Designing a minibinder against a rotifer RING-type domain

The target is a RING-type domain-containing protein from Bdelloidea. Its site poses a problem of mixed chemistry: one helix presents a glutamate beside a tryptophan and a histidine, while nearby loops offer both nonpolar side chains and polar backbone groups. A binder must cover the greasy surface without stranding a charge or a hydrogen-bonding group. Every structure and outcome here is a model's prediction, and no binding has been measured.

Target sequence: MGLSTDRIVNNQASTLEHLFCSICHEVLWHPVTCGTCEHSFCETCINEWFQHQQRCPNTCEYQQRARVPHLLTQLLSQLKATCKNTTNGCIEIIPYEALEKHEQTCLYEMRKCQGCLKSILKQNVDQHELQCEYLEILCINCQATYRRRDTHNAIECLRNQMKNQNNLFELKITSLENDLKRQTELLNNIDQQQKTLIGQLDKQSREAEGRQWIR

Starting binder, 64 residues: MSEFEKARDILMKRGIVLTVRAKNKGASPELIEALEDVNRRIAEASPEEIEELIKLQKELMDRI

Co-folded model of the target and the binder:
């Protein structure tokens, strides 16, 4: 989706007008260009557009240009914008080409604590998570989860470990029982084949012995 | 371009924006699928369906 014009600091209406996506009507973000009509769109906008449409938004046959026009890139690079986290206190004014990198590392991004559900600044999250009473912690020994405020005592931990081990043993026993059943069936089949062959050999021997008596 | 075709085009572009916005905010898969269903219906809409689709799109927008 495009970059809101409210975030553009050096807004010059005549140049900014040429930099809009015709789908979202905001400043182009990750632009792609149709080689047929030479209009440009935000990559996310045109990708979503083609989930529902077969033709370019300008009704032409869409062919994505290998490269965005050089002039478009130059004009976009002249823009400076505020951070998406300005409402959280970020006062940075960032060049267009550096905006994505800044927003990936911005310390004013808010995160929601999974324990207490409060919104915490990214820069404070690590310290908060060390002290949050409601945050669930995974025990590496027994694989149980518990809240920091709750006691995870050694007896309960050992009980969980024994339960987990017993469950694994039960699965292994079932697997071995199934393997034994299959091997037993194979041995029974081999035994039946052997009995059949022995019977055939006995019959052939009796027939050969009878032929000797006739001579 | 007829007034119906202009309205449908505007509604489709708005639907695209709402769907991308919902995906960026991590909306539920159910809400995203509902938005995409509305977009599919807009693409094939008759003039009689436009008012219904406008109302449905607005209801889904409020859930983003």
């Amino acid at each position: 989706m495009g970059l809101s014009t409210d975030r553009i600091v050096n807004n010059q209406a005549s140049t900014l007008e040429h930099l809009f996506c015709s789908i979202c009507h905001e400043v182009l973000w990750h632009p792609v260009t149709c080689g047929t009509c030479e209009h440009s769109f935000c990559e996310t906008c045109i990708n979503e557009w083609f989930q529902h449409q077969q033709r370019c938004p300008n009704t032409c046959e869409y062919q994505q240009r290998a490269r965005v026009p050089h002039l478009l890139t130059q004009l976009l690079s002249q823009l400076k914008a505020t951070c998406k986290n300005t409402t959280n206190g970020c006062i940075e004014i960032i060049p267009y080409e550096a905006l994505e990198k800044h927003e990936q590392t911005c310390l004013y991004e808010m995160r929601k604590c999974q324990g207490c559900l409060k919104s915490i600044l990214k820069q404070n999250v690590d310290q908060h998570e060390l002290q949050c009473e409601y945050l669930e912690i995974l025990c590496i020994n027994c694989q149980a989860t518990y809240r920091r405020r709750d006691t995870h005592n050694a007896i309960e931990c050992l009980r969980n470990q024994m339960k987990n081990q017993n469950n694994l043993f039960e699965l292994k026993i079932t697997s071995l029982e199934n393997d034994l059943k299959r091997q037993t069936e194979l041995l029974n089949n081999i035994d039946q084949q052997q009995k059949t062959l022995i019977g055939q050999l006995d019959k052939q021997s009796r027939e050969a012995e009878g032929r000797q008596w006739i001579r | 371009m007829s007034e119906f075709e202009k309205a449908r085009d505007i509604l489709m572009k708005r639907g695209i924006v709402l769907t991308v916005r919902a995906k960026n905010k991590g909306a539920s898969p159910e809400l995203i699928e509902a938005l995409e269903d509305v977009n599919r219906r807009i693409a094939e809409a008759s003039p009689e369906e436009i008012e219904e689709l406008i109302k449905l799109q607005k209801e889904l927008m409020d859930r983003i």

The binder meets the site with its first two helices. Each variant is made from, and compared with, the best design so far, called the reference.

1. Ile16Leu alters a residue on the binder's first helix that packs against target Ile23, Cys45, Glu48 and Trp49. The edit appears to impair predicted binding severely, and the starting design remains the reference. The model finds no reliable placement for the variant. Leucine matches isoleucine in size but branches farther from the backbone, so this spot probably selects for shape.

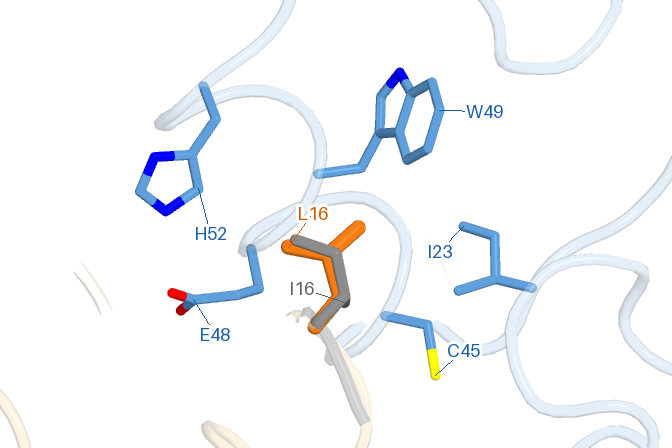
Ile16Leu overlaid on the reference pose, with the old side chain gray, the new one orange, and target Ile23, Cys45, Glu48, Trp49 and His52 blue. Here and below, any dashes link polar atoms that lie close in one sampled model; the text counts only contacts that most of the models share.

2. Glu36Arg reverses a charge on the second helix, where the glutamate touches target His52 and lies near target Glu48. Versus the reference, this variant is predicted to be the stronger binder, and it becomes the new reference. Arg36 forms a salt bridge with Glu48 and packs on target Gln51 and His52. Turning repulsion into attraction is the likely explanation.

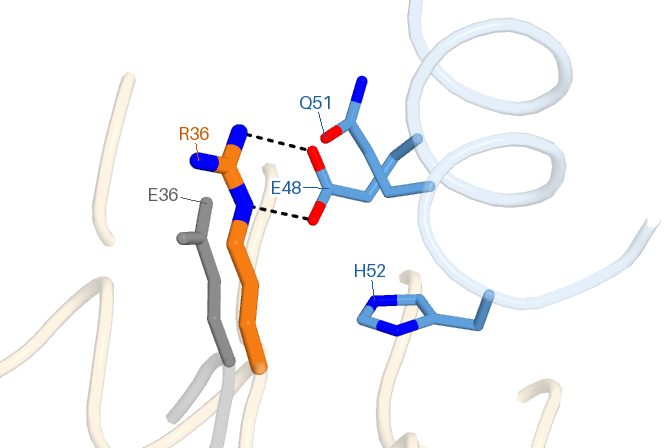
Glu36Arg with target Glu48, Gln51 and His52.

3. Val20Gln replaces a first-helix valine that rests against target Met1, Thr44 and Glu48. The edit is computed to reduce affinity sharply and is dropped. No dependable docked structure emerges. A longer, polar side chain may fit poorly where a compact hydrocarbon sits.

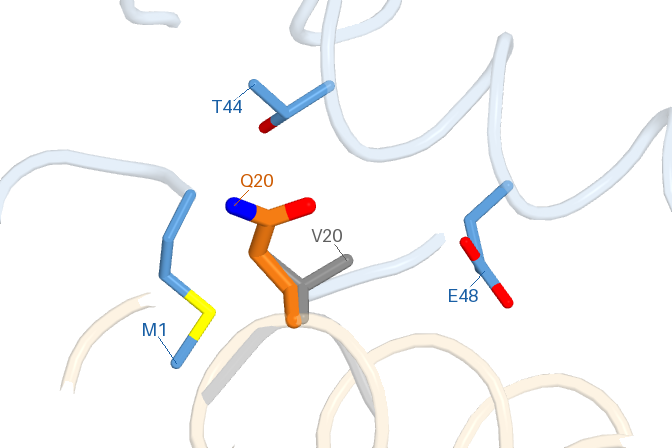
Val20Gln overlaid on the reference pose, with target Met1, Thr44 and Glu48.

4. Thr19His changes a first-helix residue that packs on target Glu48. The predicted verdict is much worse binding, so the threonine stays. The model cannot settle on a complex, perhaps because the ring is too bulky beside the glutamate.

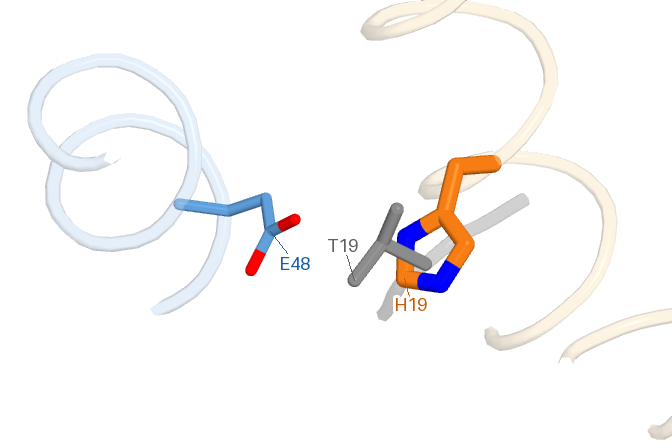
Thr19His with target Glu48.

5. Lys13Val shortens a first-helix side chain that hydrogen-bonds to the backbone of target Ser22 and packs on target Ile23. Modelled binding shows a large regression, and the reference stands. Val13 only grazes target Ile23 and Trp49, and Ile23 trades its contact with binder Ile16 for one with binder Val17. Valine probably lacks the reach and the polar tip that this loop suits.

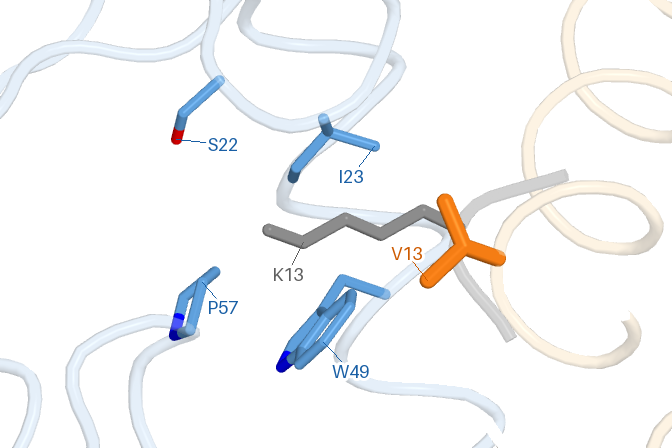
Lys13Val with target Ser22, Ile23, Trp49 and Pro57.

6. Ala43Phe enlarges a second-helix residue that just brushes target Gln53. The edit appears to improve predicted binding and is carried forward. Phe43 packs on target Trp49, His52 and Gln53, so the ring plausibly covers aromatic surface that alanine cannot reach. Elsewhere, binder Lys13 gains packing on target Ser22, while binder Val20 loses target Met1.

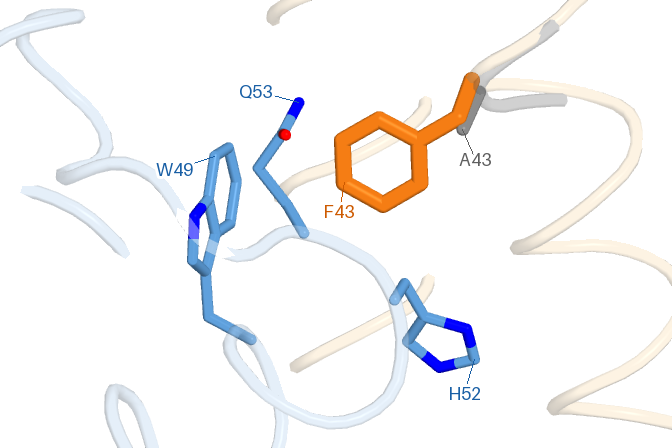
Ala43Phe with target Trp49, His52 and Gln53.

7. Lys13Met replaces the lysine that packs on target Ser22 and Ile23 and bonds to the Ser22 backbone. The variant is expected to be the weaker binder and is set aside. Met13 packs on target Ile23 and Trp49 without that bond, and binder Asn39 also loses a hydrogen bond to target His52. Length without a polar end seems insufficient.

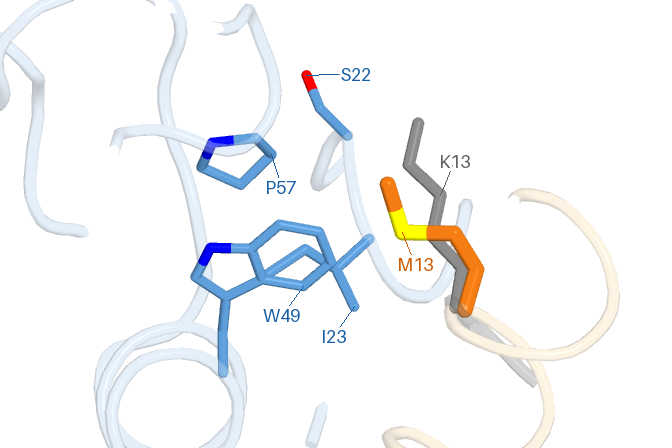
Lys13Met with target Ser22, Ile23, Trp49 and Pro57.

8. Arg40Tyr alters a second-helix residue in only glancing contact with target His52. Predicted affinity falls steeply, and the arginine is kept. The variant has no trustworthy docked position. So faint an original contact does not explain a loss this large.

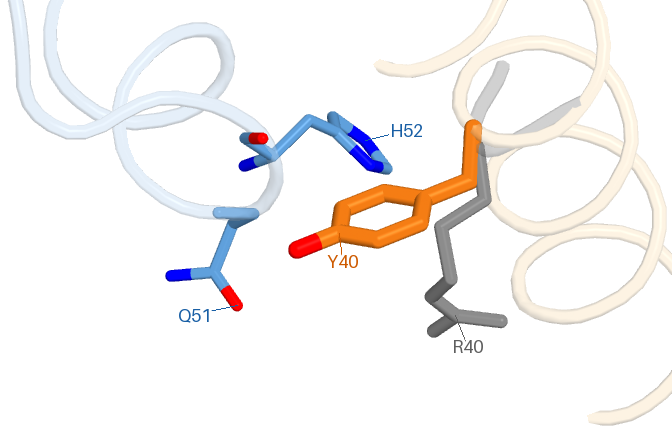
Arg40Tyr overlaid on the reference pose, with target Gln51 and His52.

9. Lys13His puts a ring in place of the lysine lying against target Ser22 and Ile23. The computed verdict is far worse binding, leaving the reference unchanged. His13 packs on target Ile23 and Trp49 but makes no bond to Ser22. Although polar, histidine is probably too short and rigid to stand in for lysine.

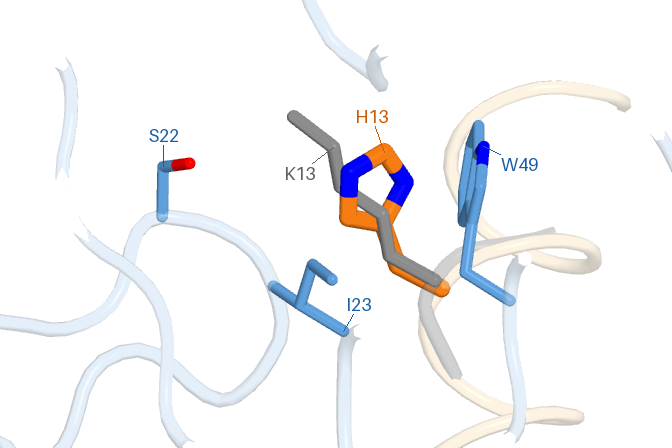
Lys13His with target Ser22, Ile23 and Trp49.

10. Thr19Met gives a flexible, nonpolar side chain to the position touching target Glu48. Predicted binding falls far behind the reference, and the edit is discarded. The model again cannot place the binder with confidence. Histidine and methionine differ chemically but are both larger than threonine, which suggests limited room.

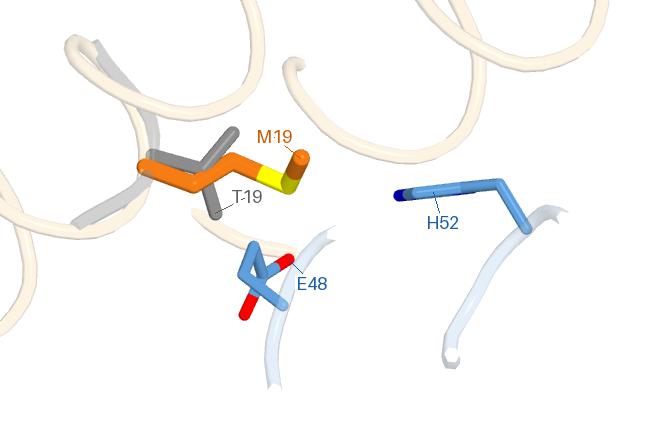
Thr19Met overlaid on the reference pose, with target Glu48 and His52.

11. Asn39Gln lengthens a second-helix amide that packs on and hydrogen-bonds to target His52. The edit appears to impair modelled binding and is not kept. Gln39 retains the packing but loses the bond, probably because the extra methylene displaces the amide. Contacts from binder Lys13 to target Ser22 and from binder Arg36 to target Gln51 also diminish.

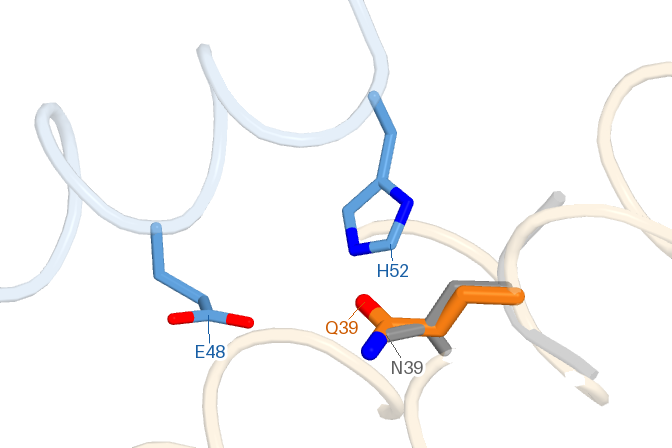
Asn39Gln with target Glu48 and His52.

12. Val17Thr swaps a methyl for a hydroxyl in a first-helix residue packed against target Met1 and Cys24. The variant is predicted to bind more strongly and becomes the reference. Thr17 keeps both contacts and adds a hydrogen bond to the backbone of target Ile23, a likely benefit of adding polarity while preserving shape. Binder Val20 regains target Met1, although binder Lys13 lets go of target Ser22 and binder Arg36 of target Gln51.

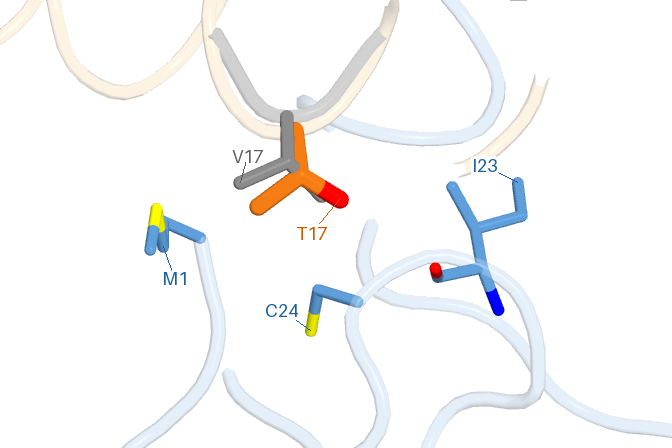
Val17Thr with target Met1, Ile23 and Cys24.

13. Arg8Gln removes a charge from a first-helix position with no lasting target contact. The edit is computed to be roughly neutral for affinity, and the reference keeps its arginine. Gln8 makes no lasting contact either, as expected outside the interface.

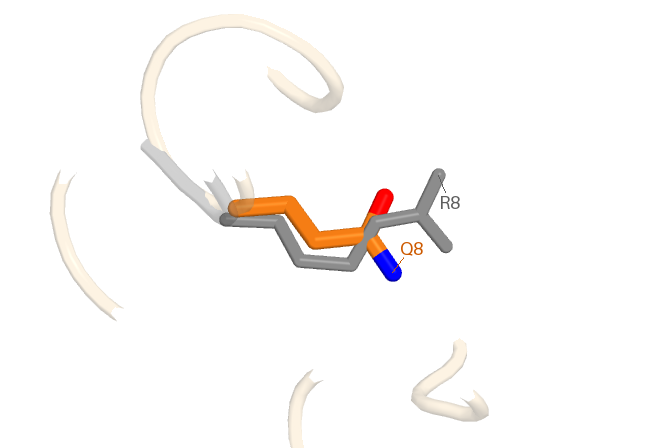
Arg8Gln, with no target residue near enough to draw.

14. Val20Ala trims the valine that packs on target Met1, Thr44 and Glu48. The predicted verdict is greatly worsened binding, so valine stays. Ala20 scarcely reaches Glu48, and binder Thr17 loses Met1 as well. Taken with the glutamine result, this suggests a space that needs filling by a medium-sized nonpolar group.

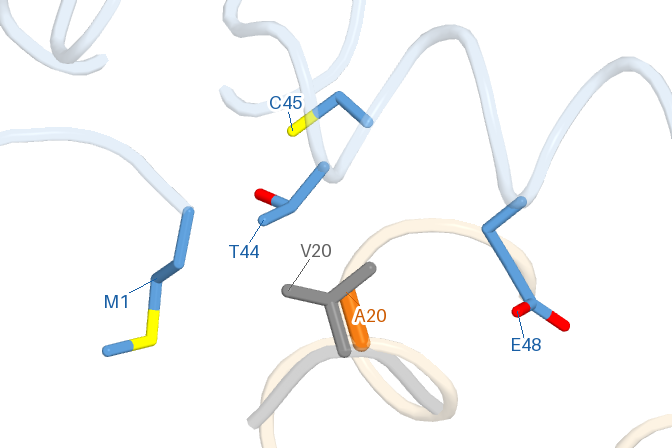
Val20Ala with target Met1, Thr44, Cys45 and Glu48.

15. Lys13Arg and Lys25Arg arrive together on the first helix, where Lys13 now packs only on target Ile23 and Lys25 has no persistent target contact. In predicted binding the pair improves on the reference, and both edits are carried forward. Arg13 keeps Ile23 and hydrogen-bonds to the backbones of target Ser22 and Pro57 and to the Ser22 side chain, while Arg25 stays out of contact. Binder Phe43 also firms up against target Trp49 and His52, as binder Met12 leaves His52. The multiple donors of Arg13 offer a plausible explanation, but neither edit is tested alone.

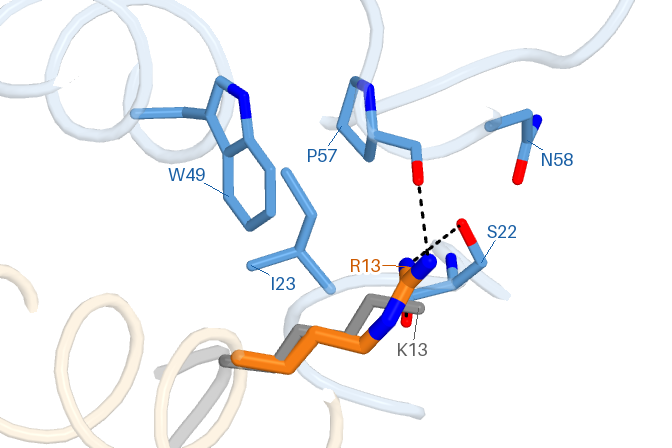
Lys13Arg with target Ser22, Ile23, Trp49, Pro57 and Asn58.

16. Ile16Met puts an unbranched chain at the position contacting target Ile23, Cys45, Glu48 and Trp49. The edit appears to damage predicted binding badly and is dropped. No reliable complex results. Leucine and methionine both preserve hydrophobicity, so isoleucine's branching next to the backbone is probably what fits.

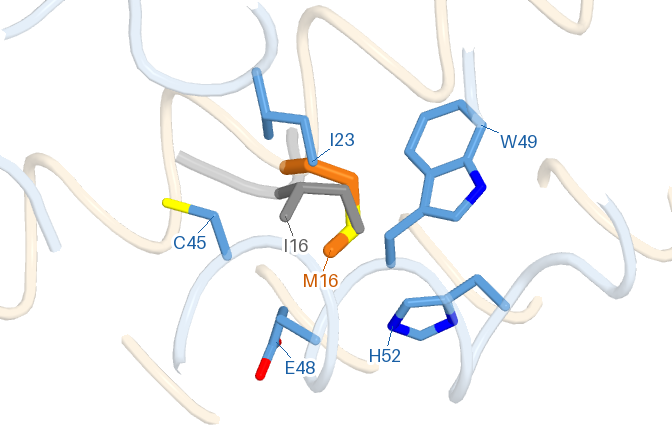
Ile16Met overlaid on the reference pose, with target Ile23, Cys45, Glu48, Trp49 and His52.

17. Arg13Leu replaces the arginine that bonds to target Ser22 and Pro57 and packs on target Ile23. The variant is expected to be a much weaker binder, and the reference stands. Leu13 packs on target Ile23 and Trp49 without those bonds, while binder Ile16 exchanges target Cys45 for His52. As with valine, methionine and histidine, touching Trp49 apparently cannot replace a long, positively charged donor.

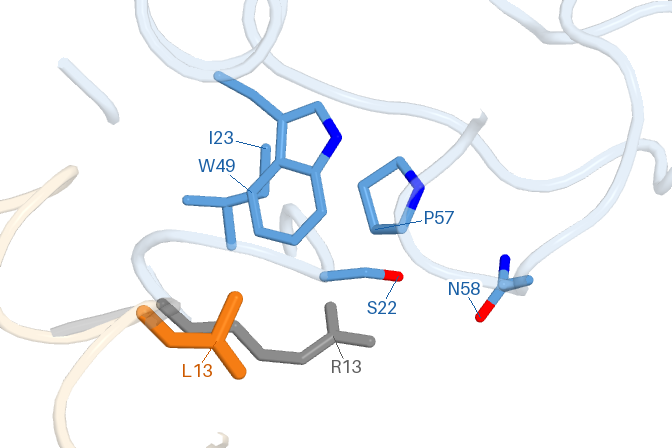
Arg13Leu with target Ser22, Ile23, Trp49, Pro57 and Asn58.

The best design is variant 15, which carries Lys13Arg, Val17Thr, Lys25Arg, Glu36Arg and Ala43Phe. It is predicted to bind far better than the starting design, with a confidently modelled interface.

Final binder: MSEFEKARDILMRRGITLTVRAKNRGASPELIEALRDVNRRIFEASPEEIEELIKLQKELMDRI

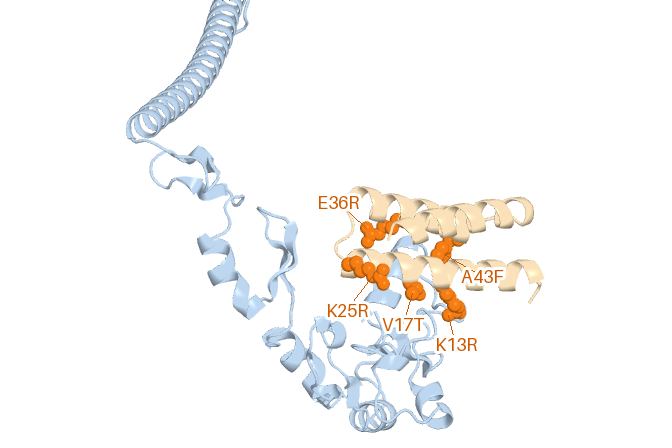
The final complex, with the target pale blue, the binder pale orange, and side chains that differ from the start as orange spheres.

For this target, the predictions favor a closely fitted first helix. Binder Ile16 lies against target Ile23, Cys45, Glu48 and Trp49, with compact, branched Thr19 and Val20 alongside. Facing the target's loops, they favor hydrogen-bond donors of suitable reach: long, cationic Arg13 for Ser22 and Pro57, and small Thr17 for the Ile23 backbone.

Around target Glu48 they favor positive charge, supplied by binder Arg36 and by Lys23, which is never varied. Binder position 43 suits an aromatic ring against target Trp49, His52 and Gln53, and position 39 suits asparagine's short amide beside His52.

The predictions disfavor an acid at binder position 36, uncharged replacements at 13, larger residues at 19 or 39, and tyrosine at 40. They also warn against reshaping positions 16 and 20, where even conservative-looking edits bring large predicted losses.